# Side-chain changes in a minibinder against L-threonylcarbamoyladenylate synthase

The site on this L-threonylcarbamoyladenylate synthase, from an unclassified Spiroplasma, mixes exposed nonpolar side chains with amides and acids. A binder has to cover the nonpolar surface without depriving nearby polar groups of partners. Because all structures and binding outcomes here were computed, experiments might show something different.

Target sequence: MQILSLEQKNLVIHNLLNEQVGIVPTDTVYGLVGIYASQFIAKRISHLKLRDKNKPLAVIVSDIAMAKDIGVITSQVEQLYESYPQGKITIIVKQKGNTTETIAIRITNYRWLQDIIYQTGPLFATSANVHNENSIITINENKLEVDFIVDGGIIDQKASTVIDATGSEIVIMRS

Starting binder, 78 residues: QYPSIIANAGPYRDFQSRRLAAVRALEAAGDDPDDARQQREDLQIFLRIFLRHLAREPETDAVRDYRAFVEEVLRRLA

Modelled complex:
């Protein structure tokens, strides 16, 4: 397991493109992340966190254009993203393409992470914690077997608000 | 201002080649056509995002060469 600093963006990008899983600082909590365009990442994150459970992951993107690449983003959904502090809301929408599946999309406002995601494309993401424990506040608390961890210092913010916008009405799933 | 995307051309080419090979192997095996379709679409999304970002780079020989590589991978996925 590598421990990286915030100054090592290129190495983080290279690790993600090599289909590695890492823990990185985000707008809210430390996140367990991996590149969206890889089947191995979704399965590995599920095994690390939920032990063979098939739960949907959130996806972090750098901007609204990237959100539109992966999800069905209506003008109503765009307004929802604008009505919350960016990076503090995750919206569940229909997945773009020939599927009936949904996808939870968060647009990060953390510039360091935006720089990473601009280079890698969307990242699968979930909180960096084991078995329903609280998210880690510092990297020293990590119990997950990941390939790398980026030391962003103390990260202790409220988890994002989750809103379901897949139906005719907006439903707050977690505030 | 985002870092230049062309600086990572090697890692991108490696990633894109591995994913293309994986998609083709899944399609040839035929065991799970829904999974194969999803992975094809995921790779196409990655490549289209990359092309949009690459279009913001200065038009050098390196950028043109790499764009041609990405467009060829997209064509092979079609």
């Amino acid at each position: 397991m590598q421990i990286l600093s915030l100054e090592q963006k290129n190495l983080v990008i290279h690790n993600l493109l090599n289909e590695q899983v890492g823990i990185v600082p985000t707008d809210t909590v430390y996140g367990l992340v991996g590149i969206y365009a890889s089947q191995f990442i979704a399965k590995r994150i599920s095994h690390l966190k939920l032990r063979d459970k098939n739960k949907p992951l959130a996806v972090i993107v750098s901007d609204i254009a990237m959100a539109k690449d992966i999800g069905v983003i209506t003008s109503q959904v765009e307004q929802l993203y604008e009505s919350y502090p960016q990076g503090k809301i995750t919206i569940i929408v229909k997945q773009k393409g020939n599927t009936t599946e949904t996808i939870a999309i968060r647009i990060t406002n953390y510039r360091w992470l935006q720089d990473i995601i601009y280079q890698t494309g969307p990242l699968f993401a979930t909180s960096a914690n084991v078995h329903n424990e609280n998210s880690i506040i510092t990297i020293n608390e990590n119990k997950l077997e990941v390939d790398f961890i980026v030391d962003g210092g103390i990260i202790d913010q409220k988890a994002s608000t989750v809103i379901d916008a897949t139906g005719s009405e907006i439903v707050i799933m977690r505030s | 201002q985002y870092p230049s995307i062309i600086a990572n051309a090697g890692p991108y080419r490696d990633f894109q080649s591995r994913r293309l090979a994986a998609v083709r192997a899944l399609e040839a095996a035929g065991d799970d056509p829904d999974d194969a379709r999803q992975q094809r679409e995921d790779l196409q999304i990655f490549l289209r995002i990359f092309l949009r970002h690459l279009a913001r780079e200065p038009e050098t020989d390196a950028v043109r060469d790499y764009r041609a590589f990405v467009e060829e991978v997209l064509r092979r996925l079609a």

The binder met the target through its N-terminal loop and first two helices. Below, target residues are labelled as such, and all others belong to the binder. Each step was compared with the running best, initially the starting design.

## Step 1: Y2L/D42E/R52K

Predicted binding was greatly reduced by Y2L/D42E/R52K. Loop residue Tyr2 had rested against target Gln114, Asp115 and Tyr118. In helix 2, Arg52 had formed a salt bridge with target Asp69, and Asp42 had grazed target Tyr36 and Ala37. Both charges were preserved, so altered side-chain shape may have mattered, but the variant could not be placed reliably.

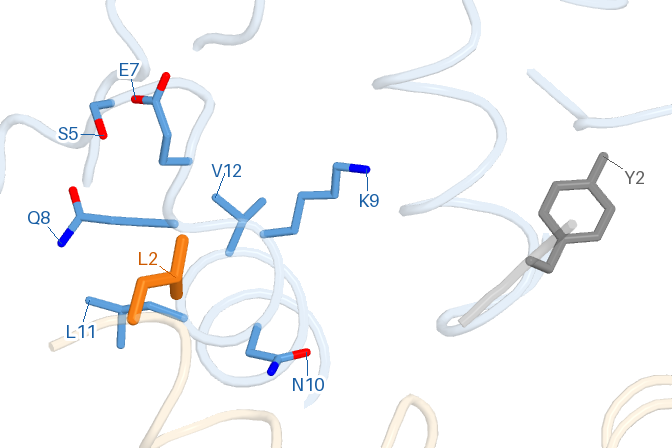
Y2L overlaid on the earlier pose, with target Ser5 and Glu7 through Val12; old side chains are gray, new ones orange and target residues blue. Here and below, any dashes link polar atoms that lie close in one sampled model; the description keeps to bonds found in a majority of the models.

## Step 2: N8R/Y12H/F46A

N8R/Y12H/F46A ranked far worse. Loop residue Asn8 had hydrogen-bonded to target His14 and Gln119. Tyr12 in helix 1 and Phe46 in helix 2 had both covered target Leu17. Shrinking one ring and deleting the other plausibly exposed that leucine, although no dependable complex emerged to show it.

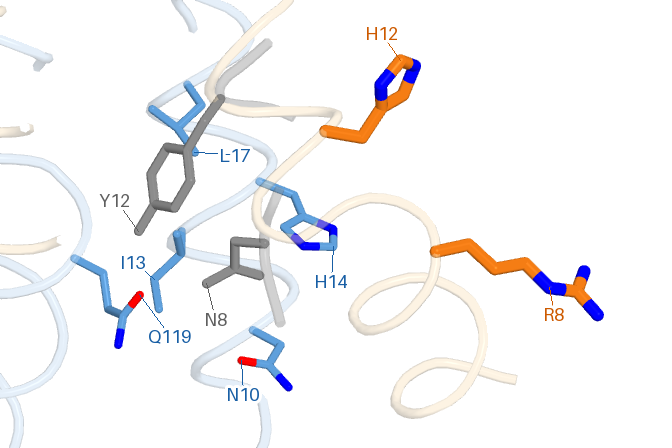
N8R/Y12H overlaid on the earlier pose, with target Asn10, Ile13, His14, Leu17 and Gln119.

## Step 3: P3D/E41P/H53I

With P3D/E41P/H53I, predicted affinity fell sharply, and the binding mode became uncertain. Loop residue Pro3 had lain against target Asp115, where an aspartate might be repelled. In helix 2, isoleucine could not reproduce the His53 side-chain hydrogen bond to the backbone of target Tyr118. Glu41 was peripheral, but proline there risked distorting the helix.

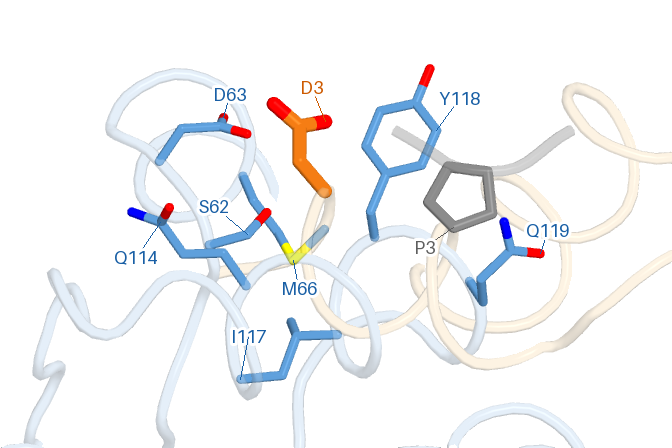
P3D overlaid on the earlier pose, with target Ser62, Asp63, Met66, Gln114 and Ile117 through Gln119.

## Step 4: Y12L/A21R/Q39A

The Y12L/A21R/Q39A variant came out far behind in the prediction. Leucine lacked the ring and hydroxyl with which Tyr12 had covered target Leu17 and hydrogen-bonded to target Gln119. Gln39 in helix 2 had leaned on the target's own Gln39, while Ala21 in helix 1 had no persistent partner. The new contacts could not be resolved.

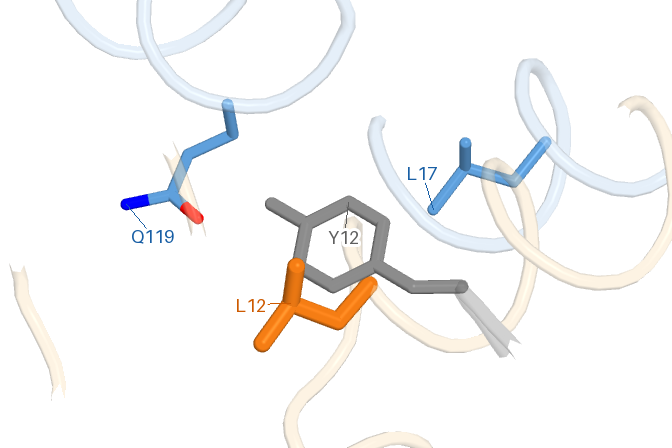
Y12L overlaid on the earlier pose, with target Leu17 and Gln119.

## Step 5: Y12K/R19K/F46N

Y12K/R19K/F46N was predicted to diminish binding severely, and gave no trustworthy pose. Charged and polar groups replaced the rings beside target Leu17, probably a poor match for a nonpolar surface. In helix 1, Lys19 kept the charge that Arg19 had paired with target Glu19.

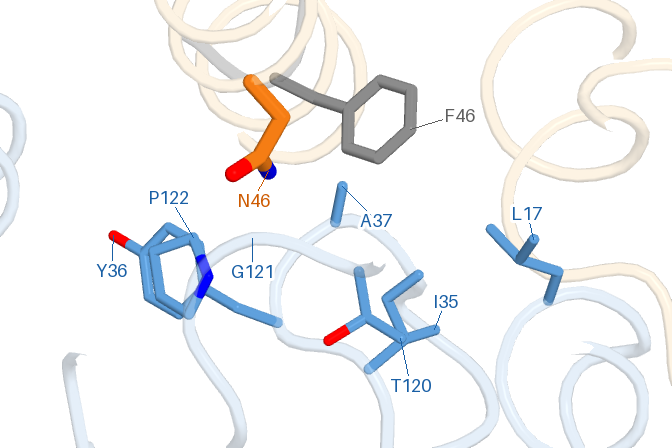
F46N overlaid on the earlier pose, with target Leu17, Ile35 through Ala37 and Thr120 through Pro122.

## Step 6: R18L/R37Y/H53F

Predicted affinity dropped steeply with R18L/R37Y/H53F. Arg18 in helix 1 had bonded to target Glu19 and the backbone of target Leu17, which a leucine side chain cannot do. Phe53 kept a ring but lacked histidine's hydrogen-bonding nitrogens. Arg37 in helix 2 had only brushed target Asn98. The variant's position remained uncertain.

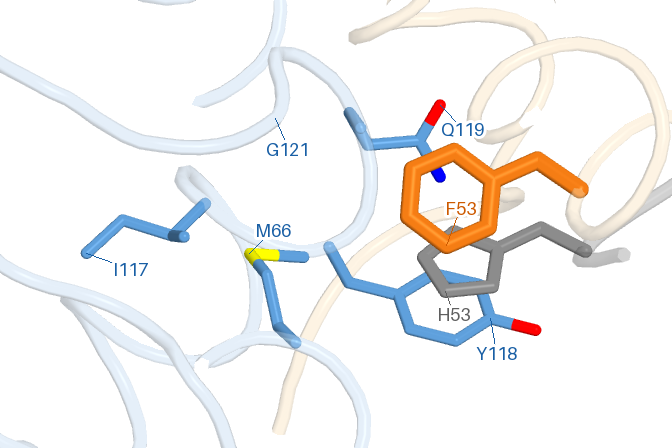
H53F overlaid on the earlier pose, with target Met66, Ile117 through Gln119 and Gly121.

## Step 7: R18Y/R37N/D42N

R18Y/R37N/D42N ranked well below the running best and found no settled orientation. Arg37 and Asp42 had made only glancing contacts, so the likelier cause was removal of the Arg18 charge opposite target Glu19.

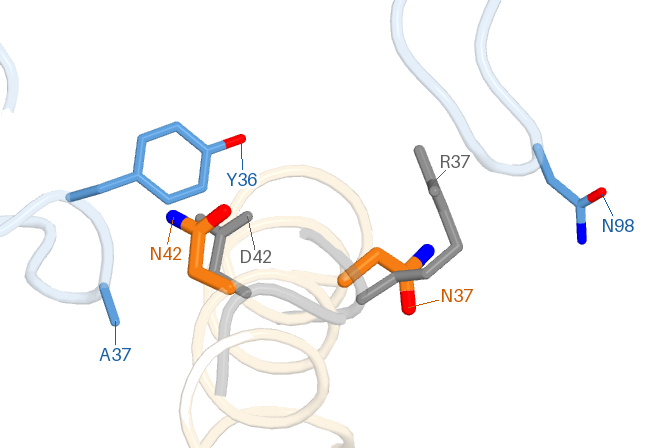
D42N/R37N overlaid on the earlier pose, with target Tyr36, Ala37 and Asn98.

## Step 8: I5A/L26Q/R56N

After I5A/L26Q/R56N, predicted binding was much reduced, with no reliable pose. Loop residue Ile5 and Arg56 in helix 2 had only skimmed target Tyr118, and Leu26 in helix 1 had no lasting target contact. The contacts did not explain the loss. The starting complex may have been easy to unsettle, which limits what large losses from it reveal about individual residues.

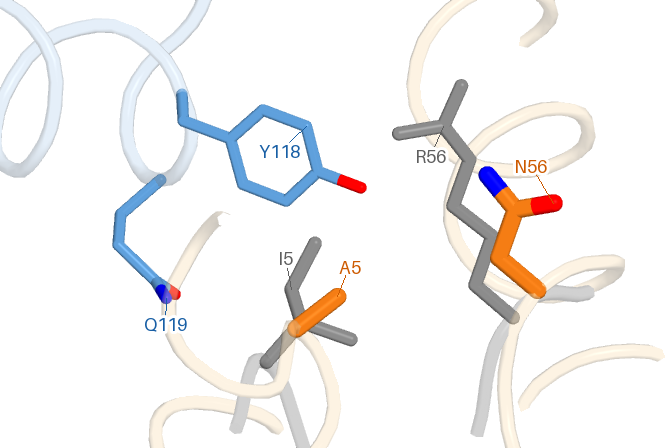
I5A/R56N, with target Tyr118 and Gln119.

## Step 9: Y2S/F15Y/I45V

Y2S/F15Y/I45V fell far behind in the prediction. Phe15 in helix 1 had nestled among target Leu17, Glu19, Ile35 and Ala37, a largely nonpolar setting that may not accommodate a hydroxyl. The other changes trimmed Tyr2 beside target Tyr118 and Ile45, in helix 2, beside target Asp69. No credible pose was available to separate these effects.

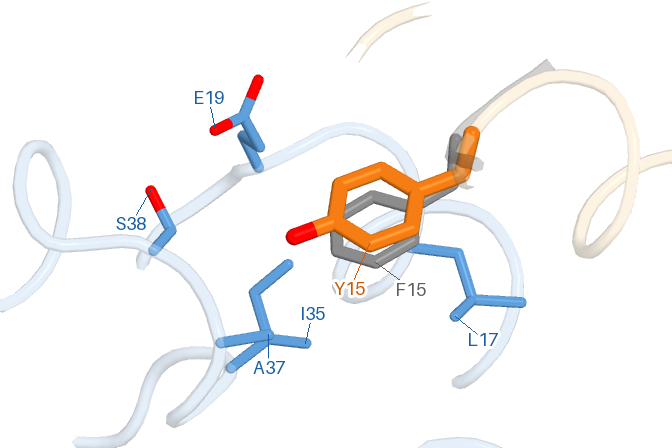
F15Y, with target Leu17, Glu19, Ile35, Ala37 and Ser38.

## Step 10: N8F/D31E/D42A

Predicted binding was improved by N8F/D31E/D42A. Phe8 exchanged the asparagine's hydrogen bonds for packing against target Asn10, Ile13, His14 and Gln119. Ala42 settled against target Ala37 and Gln39, where a methyl group may be easier to bury than a carboxylate. Loop position 31 still had no regular partner.

Elsewhere, Arg19 reached target Ser38, Ile45 met target Ile70, and Gln39 hydrogen-bonded to the backbone of target Gln39. The changes shared the credit and were all carried forward into the new running best.

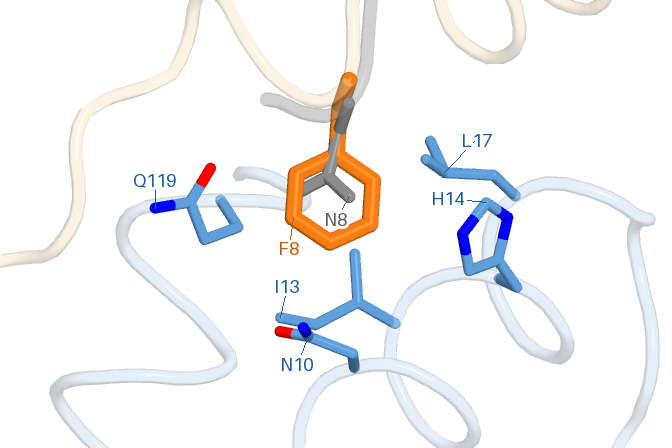
N8F, with target Asn10, Ile13, His14, Leu17 and Gln119.

## Step 11: F15Q/R19K/F50Y

F15Q/R19K/F50Y ranked worse. Gln15 hydrogen-bonded to the backbone of target Leu17 but gave up the ring's packing. Lys19 kept the salt bridge to target Glu19 but left target Ser38, and Arg18 lost its polar contacts. In helix 2, Tyr50 traded packing against target Gln119 and Thr120 for a bond to the latter's backbone. The new hydrogen bonds apparently did not repay the losses.

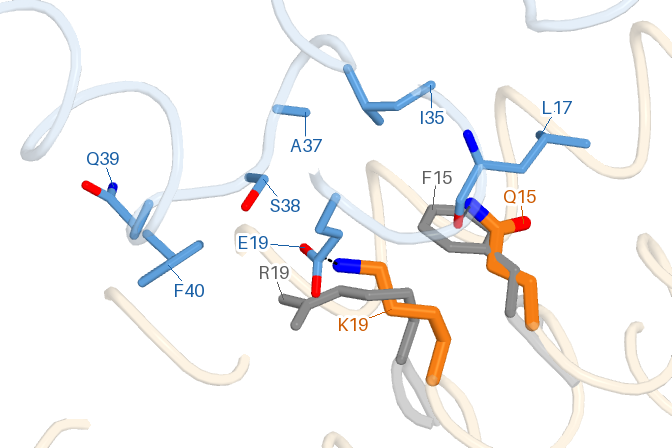
F15Q/R19K, with target Leu17, Glu19, Ile35 and Ala37 through Phe40.

## Step 12: Q38K/L47A/F50Q

Q38K/L47A/F50Q, all in helix 2, was predicted to boost binding. Where Gln38 had made only slight contact, Lys38 formed a salt bridge with target Glu101. Gln50 retained just a light touch on target Gln119, and position 47 stayed away from the target. Phe46 gained contact with target Leu17, perhaps because smaller neighbours gave it room. This closer fit and the added charge pair were both plausible contributors, and the variant became the running best.

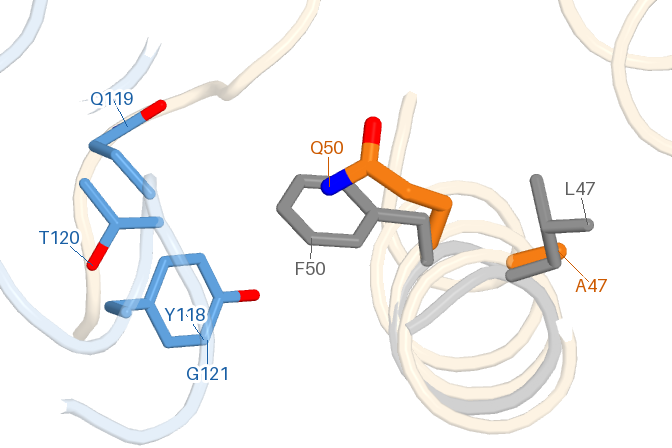
F50Q/L47A, with target Tyr118 through Gly121.

## Step 13: F8N/P11F/Y12F

Predicted binding was essentially unchanged by F8N/P11F/Y12F, which was not adopted. Asn8 recovered its hydrogen bonds to target His14 and Gln119, and Phe11 in helix 1 covered target His14 more fully than proline had. Phe12 kept the ring's packing but lost its hydrogen bonds to target Gln119, whose backbone gained a bond from Gln50. Gains and losses may have cancelled, and the Tyr12 hydroxyl appeared dispensable in this combination.

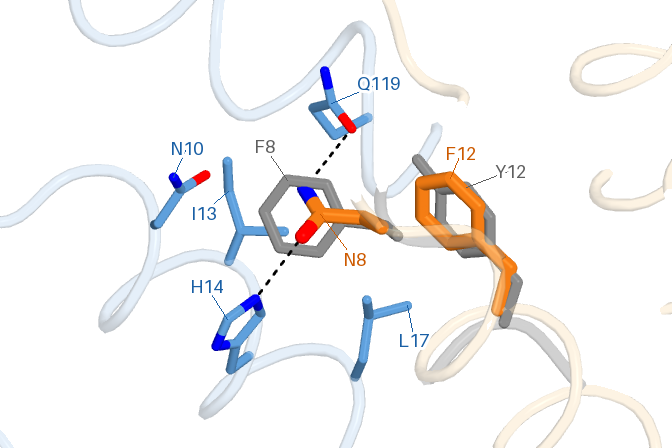
F8N/Y12F, with target Asn10, Ile13, His14, Leu17 and Gln119.

## Step 14: Y12F/F15I/L43Y

Predicted affinity fell with Y12F/F15I/L43Y. Ile15 reached only target Leu17, leaving target Glu19, Ile35 and Ala37. Arg18 lost its bonds to target Leu17 and Glu19, turning to target Asn18, and Phe12 again lacked hydrogen bonds. Tyr43 in helix 2 added contact with target Ala37. Since Y12F had been tolerated in step 13, the missing ring at position 15 was the likelier cause, though the context differed.

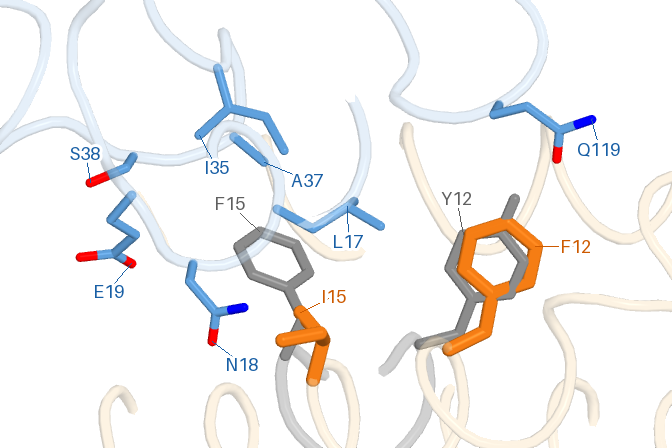
F15I/Y12F, with target Leu17 through Glu19, Ile35, Ala37, Ser38 and Gln119.

## Step 15: P3L/L43F/I45M

The P3L/L43F/I45M design came out behind in the prediction. Met45 extended the isoleucine's contact with target Ile70 to target Tyr36, Asp69 and Pro122, while Leu3 and Phe43 made only marginal contacts. However, Ser4 and Ile5 both lost hold of target Gln119. Removing the rigid proline may have loosened the loop enough to outweigh the wider packing.

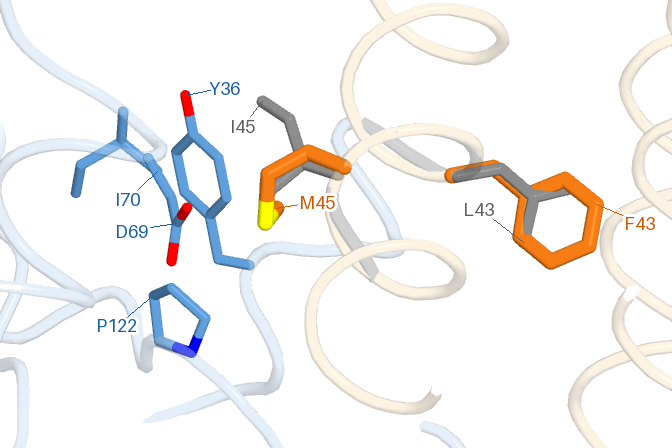
I45M/L43F, with target Tyr36, Asp69, Ile70 and Pro122.

## Step 16: P3L/F8Y/R52H

P3L/F8Y/R52H reduced predicted binding. Tyr8 added a hydrogen bond to target Asn10, and Leu3 lay against target Asp115. The shorter, mostly neutral His52 lost the salt bridge to target Asp69. Tyr2 also left target Tyr118 and Ile5 left target Gln119, so either the missing charge or a disturbed loop could have been responsible.

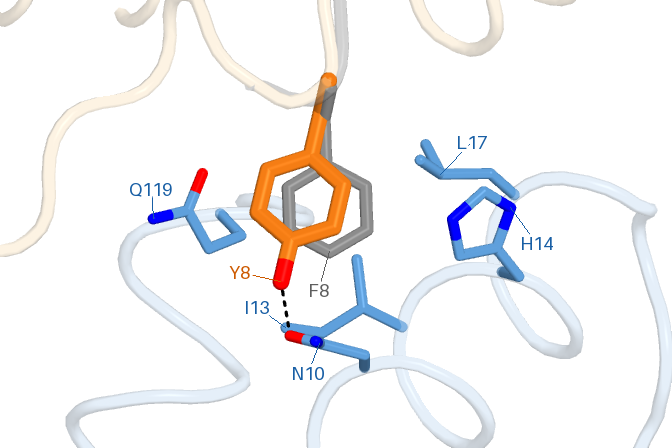
F8Y, with target Asn10, Ile13, His14, Leu17 and Gln119.

## Step 17: Q39S/F46G/H53E

Q39S/F46G/H53E ranked far worse. Phe46 had packed against target Leu17, Ala37 and Thr120, whereas glycine scarcely reached target Ala37, probably leaving a gap. Ser39 and Glu53 lost the hydrogen bonds to the backbones of target Gln39 and Tyr118, respectively, and Tyr12 lost those to target Gln119. A new salt bridge between Arg37 and target Glu101 did not compensate.

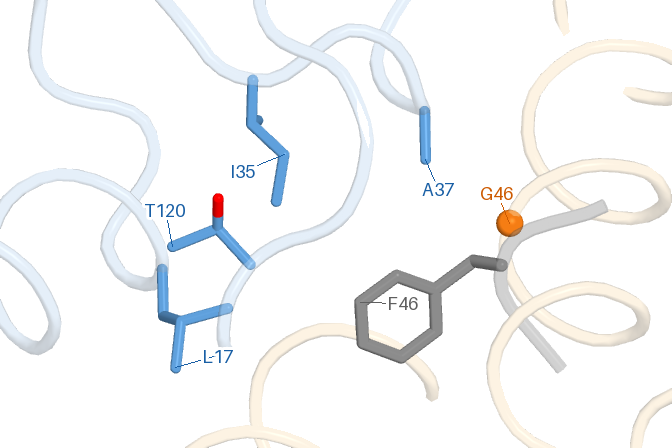
F46G, with target Leu17, Ile35, Ala37 and Thr120.

## Final design and site preferences

The overall best came from step 12 and carried N8F/D31E/Q38K/D42A/L47A/F50Q. It ranked far better than the start, with a confidently predicted interface.

Final sequence: QYPSIIAFAGPYRDFQSRRLAAVRALEAAGEDPDDARKQREALQIFARIQLRHLAREPETDAVRDYRAFVEEVLRRLA

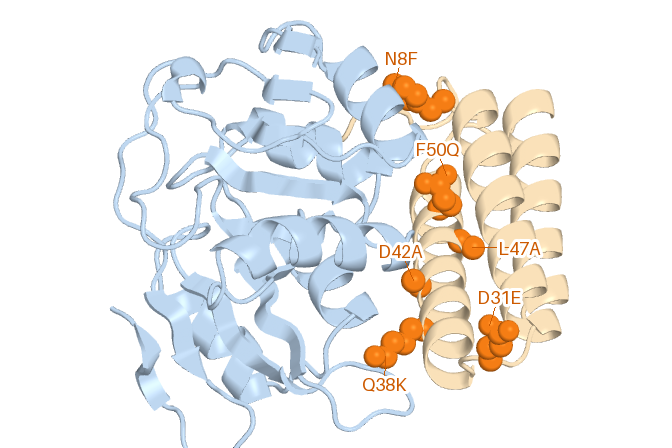
The final complex, with the target pale blue, the binder pale orange and side chains that differ from the start as orange spheres.

Because changes were always tested in groups, these preferences are inferences. The predictions favor a cluster of aromatic rings around target Leu17: phenylalanine at binder positions 15 and 46, and tyrosine or, in some contexts, phenylalanine at 12. Phe8 beside target Ile13 and a small Ala42 against target Ala37 accompanied a predicted gain, although Asn8 was workable alongside Phe11. Ile45 and Ile49 supplied further nonpolar contact near target Ile70 and Met66.

Around this core, the predictions favor positive charges opposite the target's acids: Arg18 and Arg19 at target Glu19, Lys38 at target Glu101, and Arg52 at target Asp69. They also favor His53 and Gln39 as partners for the target backbone, and retaining Pro3 in the N-terminal loop.

The changes to avoid are replacing Phe15 or Phe46, putting a non-aromatic residue or histidine at position 12, and removing the salt bridges. Added hydrogen bonds or wider packing did not raise predicted affinity when core or loop contacts were lost with them.